Reading a nanobody interface one change at a time

The target is a DUF4157 domain-containing protein from Bacteroidota.

Target sequence: MKVKIKEKSLIAKMAAWYMGSKNIAIVFGKTIHLHGVNKNEFMAVEQWVNHELVHVRQYQRYGFFTFLAIYAIESLRKGYYNNRFEVEARIGETTGEKITIH

Starting nanobody, with residues numbered sequentially along each chain: QVQLVESGGGLVQPGGSLRLSCVASGFTYSDSGLRYMGWFRQAPGKEREGLSLISVRNPGYTSYSDSVKGRFTISRDNAKNTVYLQMNSLKPEDTAVYYCVAFRSFFLSWSIYWGQGTQVTVSS

All structures and binding effects here are inferred by computation rather than measured.

What does Ser111Tyr do to binding, given that this serine in the binder's CDR3 loop hydrogen bonds to the target's Ser21? It is predicted to impair binding compared with the starting design. The variant has no reliable placement on the target, so it is only a guess that the ring is too bulky for the space.

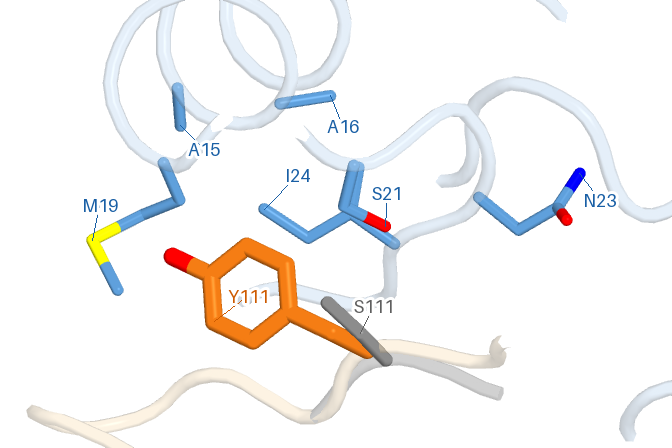
Ser111Tyr near target Met19, Ser21, Asn23 and Ile24, with the old side chain gray, the new one orange and target residues blue. Throughout, dashed lines are the polar contacts of just the one model drawn; the text follows the consensus of the predictions, so the two can differ.

In the binder's CDR2, Arg57 rests against target Tyr81 and hydrogen bonds to it. True or false: would Arg57Lys boost affinity? False; predicted affinity stays about level, and the start remains the running best. Lysine only grazes Tyr81, which suggests that the arginine's contact contributes little.

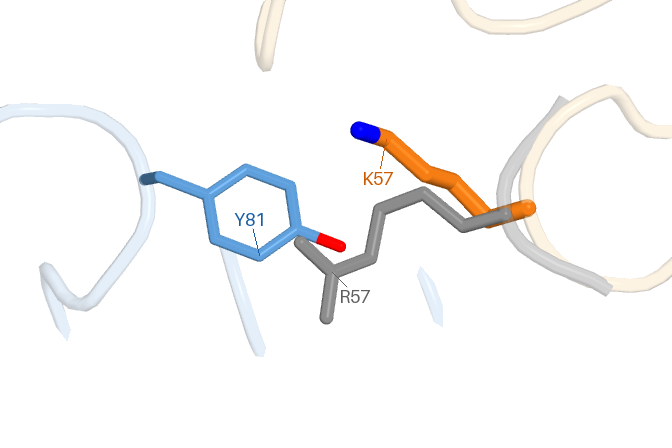
Arg57Lys beside target Tyr81.

The binder's Leu108 nestles against target His55, Phe67 and Tyr71, while its backbone pairs with that of Val27 and hydrogen bonds to Tyr71 and Glu86. Is Leu108Ile bad news for binding? Yes, the prediction is worse, and no dependable binding arrangement emerges. Isoleucine is just as greasy but branches closer to the backbone, which may spoil a close fit.

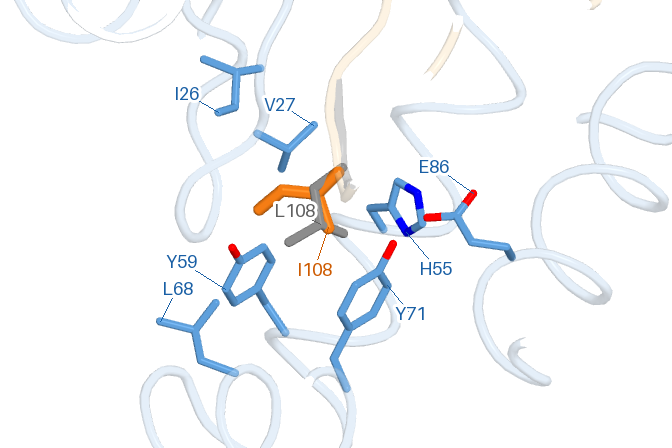
Leu108Ile among target Val27, His55, Tyr59, Tyr71 and Glu86.

Would Phe107Ala, which removes a binder ring lying against target Tyr71, Ser75 and Tyr80, tighten or loosen the grip? Likely neither, according to the prediction. Alanine just brushes target Tyr71, Tyr80 and Glu86, while binder Ile112 gains a hydrogen bond between its backbone and that of target Asn23. The ring seems dispensable despite its packing.

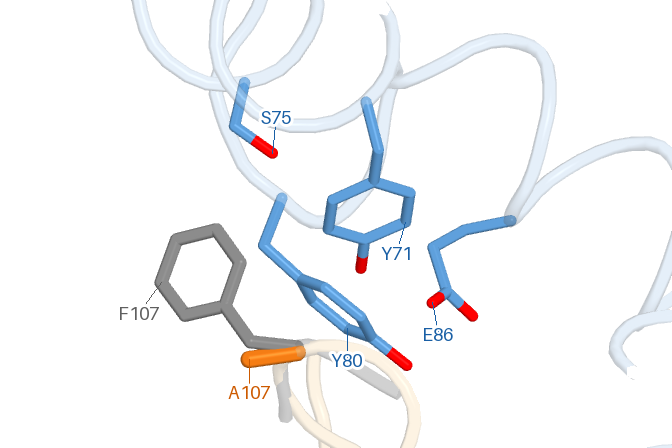
Phe107Ala with target Tyr71, Ser75, Tyr80 and Glu86.

Binder Ile112 sits against target Asn23 and Trp48, with a hydrogen bond from its backbone to Asn23. How does Ile112Glu affect binding? It greatly impairs predicted binding. The modelled complex is too uncertain to read contacts from, but a plausible cause is the cost of pulling a charged group out of water to sit where a hydrophobic side chain meets tryptophan.

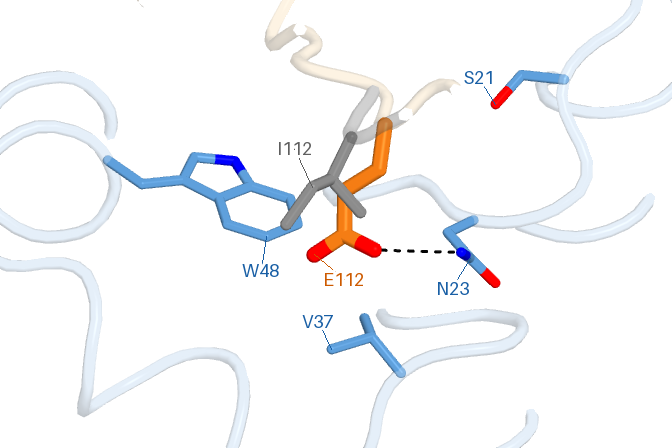
Ile112Glu near target Ser21, Asn23, Val37 and Trp48.

Is it true that Phe107Gly, stripping the binder of the whole side chain that meets target Tyr71, Ser75 and Tyr80, would raise affinity? No; computed affinity hardly moves. The glycine backbone hydrogen bonds to Tyr71, while binder Leu108 loses its backbone bonds to target Val27 and Tyr71. As with alanine, the interface appears able to manage without the ring.

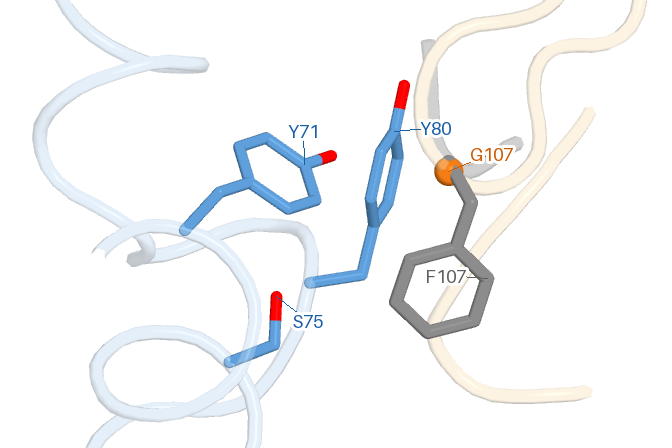
Phe107Gly beside target Tyr71, Ser75 and Tyr80.

The binder's Trp110 lies against target Trp48, His51 and Glu93, hydrogen bonds to His51 and pairs backbones with Ala25. Does Trp110Arg spell trouble? Yes, binding is expected to weaken. This design cannot be placed with confidence, so contacts offer no explanation, though a flexible, charged chain may sit poorly among the target's rings.

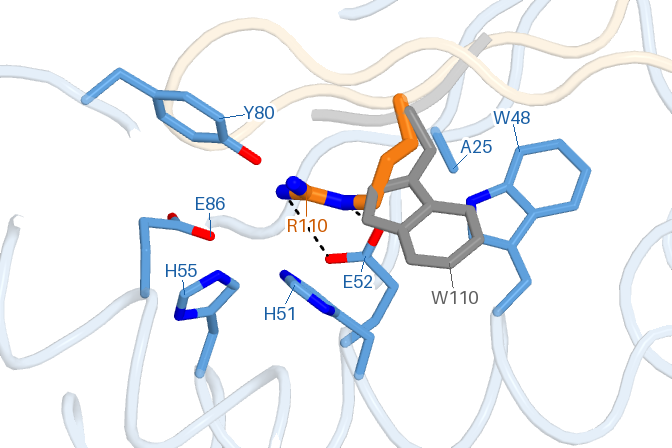
Trp110Arg among target Ala25, Trp48, His51, Glu52 and Glu86.

Would Trp110Ser, taking that same binder ring away from target Trp48, His51 and Glu93, strengthen or weaken the hold? Neither, in this prediction, so tryptophan stays. Serine keeps the backbone pairing with target Ala25, touches Trp48 and hydrogen bonds to Trp48 and Glu52. Elsewhere, binder Phe107 reaches target Gly79, and binder Arg48 leaves target Glu41. The new polar bonds may offset the lost packing in this particular sequence.

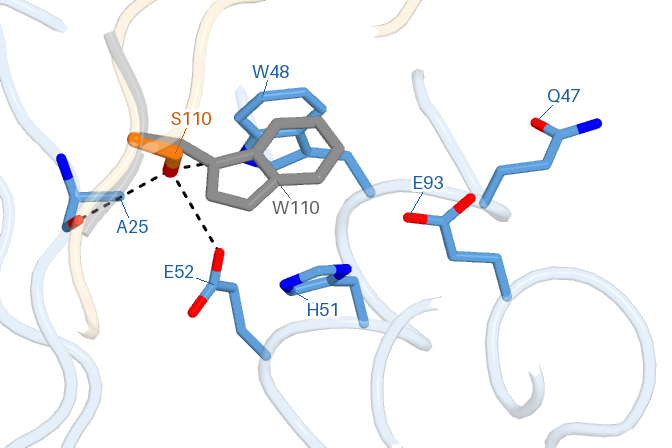
Trp110Ser with target Ala25, Trp48, His51, Glu52 and Glu93.

In the binder's CDR1, Ser32 leans on target Tyr81. What does Ser32Glu do to binding? It leaves predicted binding essentially unchanged. Glutamate leans on the same tyrosine, and its charge apparently finds no partner to make use of.

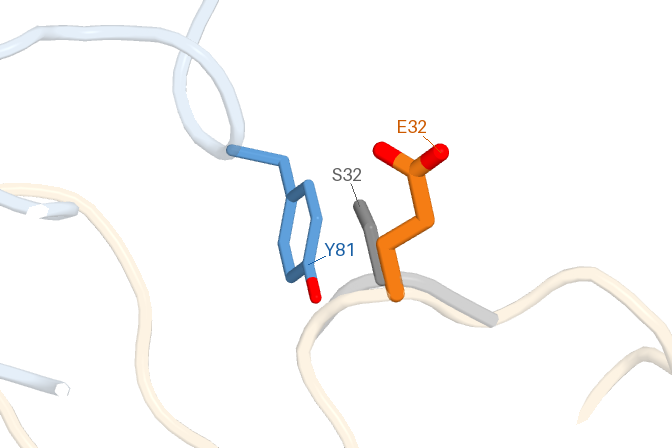
Ser32Glu beside target Tyr81.

Binder Phe106 makes contact with target Met19. True or false: would Phe106Gly boost affinity? True, predicted affinity goes up, and this design becomes the running best. Glycine only skims target Tyr71, Tyr80 and Glu86, but binder Ile112 now pairs backbones with target Asn23. Shedding the ring and adding flexibility may let CDR3 settle more comfortably along the target's strand.

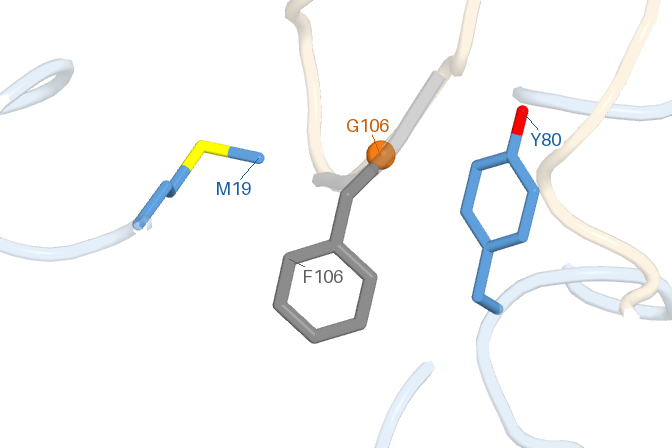
Phe106Gly with target Met19 and Tyr80.

The binder's Tyr36 presses against target Gln47 and Glu93 and hydrogen bonds to the latter. Is Tyr36Ala bad news? Yes, modelled binding falls below the running best. Alanine scarcely reaches Gln47, binder Tyr61 loses its hydrogen bond to that residue, and binder Phe40 parts from target Ala44. The tyrosine probably steadies the surrounding patch as well as making its own contacts.

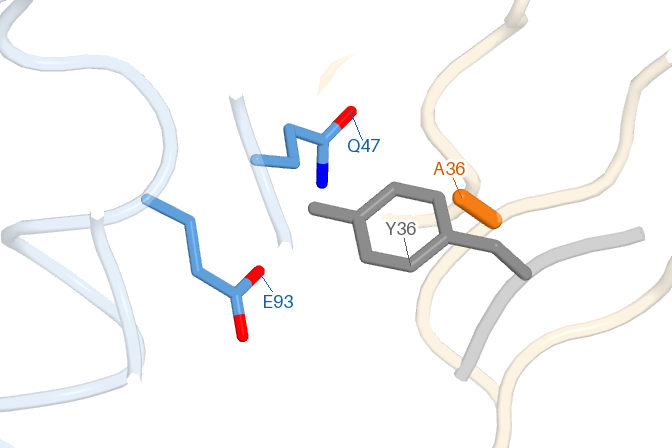
Tyr36Ala beside target Gln47 and Glu93.

In the running best, binder Trp110 keeps its earlier contacts, also touches target Gln47 and bonds through its backbone to target Glu52. Would Trp110Asn tighten or loosen the grip? It is predicted to loosen it a great deal. No trustworthy arrangement of the complex results, but a small polar amide presumably cannot cover the surface that the broad ring does.

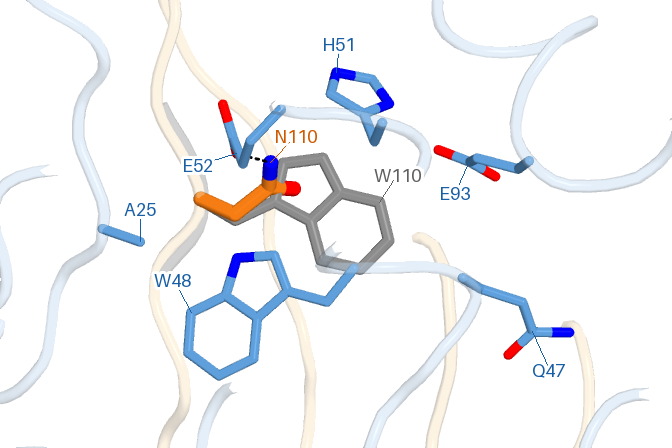
Trp110Asn among target Gln47, Trp48, His51, Glu52 and Glu93.

What happens with Trp110Tyr, which puts a different ring where the binder's tryptophan meets target Gln47, Trp48, His51 and Glu93? Computed binding is impaired. Tyrosine retains the backbone pairing with target Ala25 and most of the packing, but hydrogen bonds to Glu93 in place of His51. Binder Ile112 also loses a hydrogen bond to target Asn23. A smaller aromatic seems to be only a partial substitute.

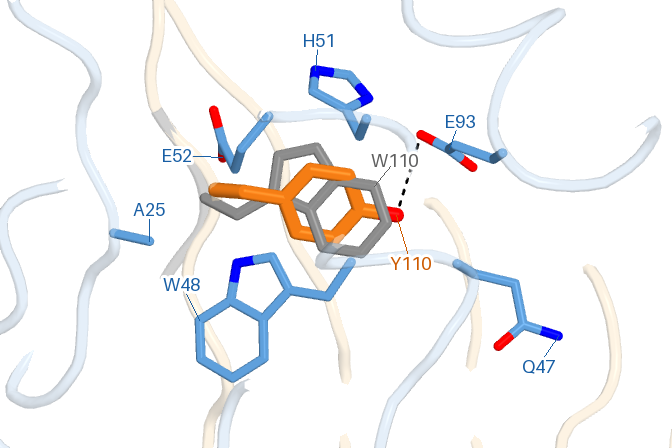
Trp110Tyr with target Ala25, Trp48, His51 and Glu93.

Gly33 in the binder's CDR1 makes only glancing contact with target Tyr80. Is it true that Gly33Asn would raise affinity? Yes, predicted affinity rises, and the change joins Phe106Gly in the running best. Asparagine settles against Tyr80, and binder Ser105 now does too. The gain likely comes from covering a ring that glycine has no side chain to reach.

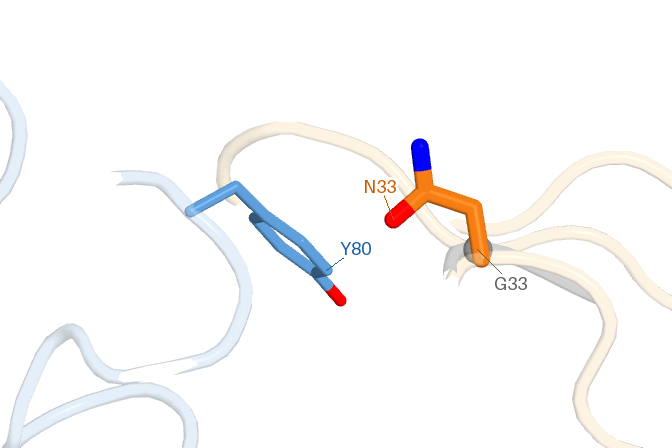
Gly33Asn beside target Tyr80.

Is Trp110Ser bad news in this running best, where the binder's tryptophan still lies against target Gln47, Trp48, His51 and Glu93? Yes, predicted binding is far worse. Serine again pairs backbones with target Ala25 and hydrogen bonds to Trp48 and Glu52, so its contacts do not explain why the starting design tolerates it. Perhaps the altered loops rely more on the ring. A neutral result in one sequence need not transfer to another.

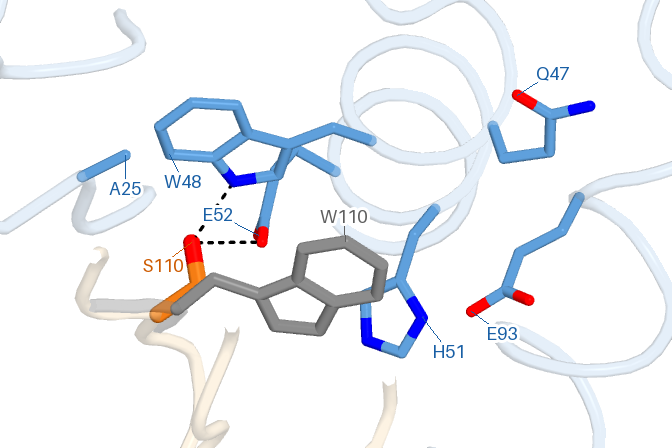
Trp110Ser among target Ala25, Gln47, Trp48, His51 and Glu52.

Binder Ser105 both touches target Tyr80 and hydrogen bonds to it. Would Ser105Gly tighten or loosen the grip? It tightens the modelled grip and is carried into the running best. Glycine hardly meets Tyr80, but its neighbours shift. Binder Phe107 trades target Ser75 and Tyr80 for Leu68, while binder Leu108 picks up target Tyr59 and gives up its backbone bond to Glu86. A more pliable loop may fit this hydrophobic surface well enough to outweigh the lost bonds.

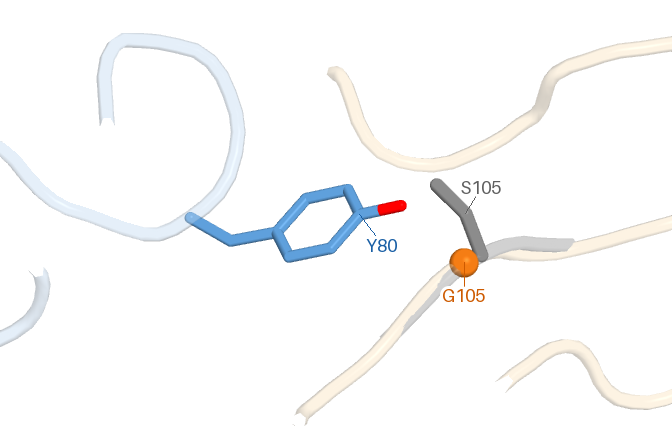
Ser105Gly beside target Tyr80.

Binder Arg57 now simply rests on target Tyr81. What does the charge reversal Arg57Glu do? It leaves expected binding about the same and is not kept. Glutamate hydrogen bonds to Tyr81, the backbone of binder Gly106 bonds to target Tyr80, and binder Phe107 swaps target Leu68 for Met19. Together with the lysine result, this suggests that the sign of the charge matters little here.

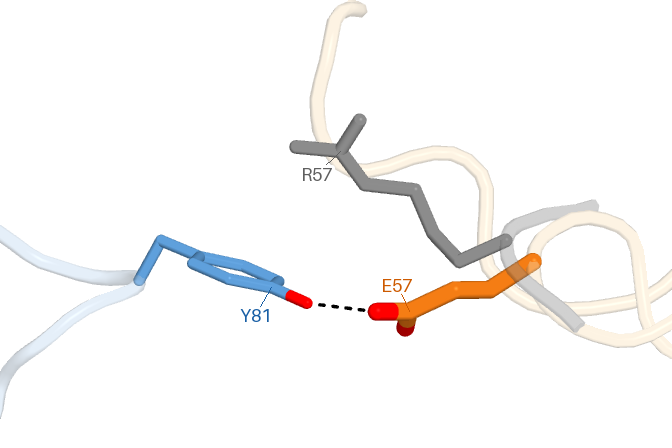
Arg57Glu beside target Tyr81.

True or false: would Trp110Arg boost the running best's affinity, replacing the binder ring that contacts target Gln47, Trp48, His51 and Glu93? False; predicted affinity drops sharply. Arginine keeps contacts with target Ala25, Trp48 and His51 and forms a salt bridge with Glu93. However, binder Phe40 loses target Glu41 and Ala44, and binder Arg48 loses its salt bridge to Glu41. The new charge pair apparently cannot repay the loss of the ring and those framework contacts.

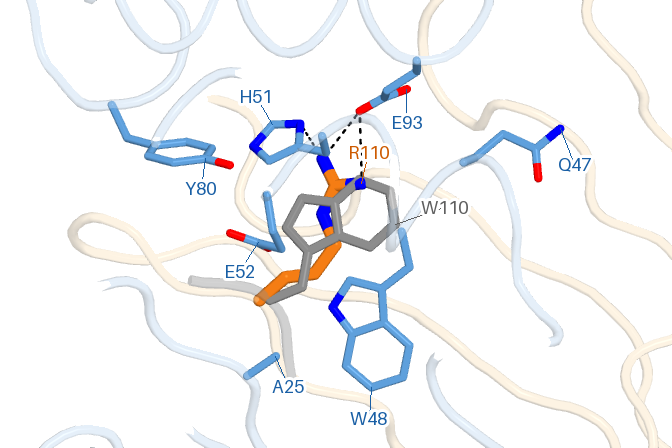
Trp110Arg with target Ala25, Trp48, His51 and Glu93.

The binder's Phe103 sits against target Val45 and Trp48. Is Phe103Leu bad news for binding? No, it is predicted to be neither good nor bad, and phenylalanine stays. Leucine holds on to Trp48 but not Val45, while binder Ile112 gains contact with target Val37. A smaller hydrophobic side chain seems sufficient.

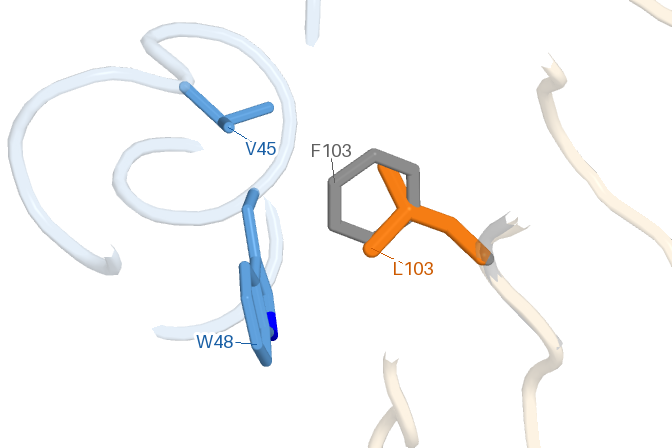
Phe103Leu beside target Val45 and Trp48.

The best design overall carries Gly33Asn, Ser105Gly and Phe106Gly. It is predicted to bind far better than the start, and its interface is modelled with confidence.

Final sequence: QVQLVESGGGLVQPGGSLRLSCVASGFTYSDSNLRYMGWFRQAPGKEREGLSLISVRNPGYTSYSDSVKGRFTISRDNAKNTVYLQMNSLKPEDTAVYYCVAFRGGFLSWSIYWGQGTQVTVSS

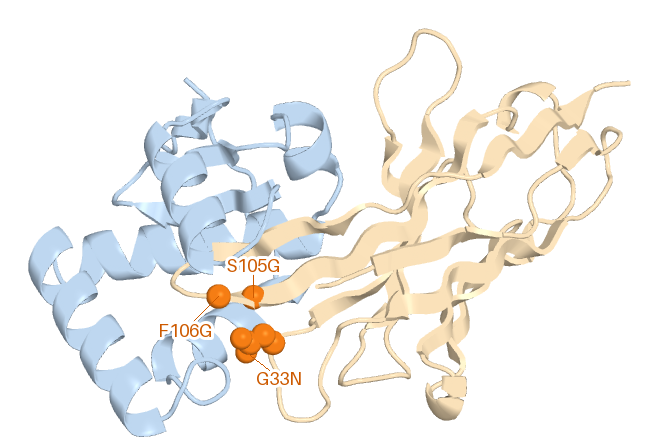
The whole final complex, with the target pale blue, the binder pale orange and the side chains that differ from the start as orange spheres.

What does this target want from a binder? The predictions favor a CDR3 that runs along the target's strand, with binder Leu108, Trp110 and Ile112 pairing backbones with target Val27, Ala25 and Asn23, respectively. Their side chains appear to carry the interface too: leucine against target His55, Tyr59, Phe67 and Tyr71, tryptophan against Gln47, Trp48, His51 and Glu93, and hydrophobic isoleucine against Trp48. Outside that loop, binder Tyr36 supplies a ring and a hydrogen bond at target Gln47 and Glu93.

Around these anchors, the predictions favor flexible glycines at binder positions 105 and 106, and a side chain such as asparagine at 33 to reach target Tyr80. Binder positions 32, 57, 103 and 107 tolerate the replacements tried. The changes to avoid, as modelled, are isoleucine at 108, a bulky ring at 111, a negative charge at 112, trimming Tyr36 to alanine, and replacing Trp110, even with a residue that offers a new hydrogen bond or salt bridge.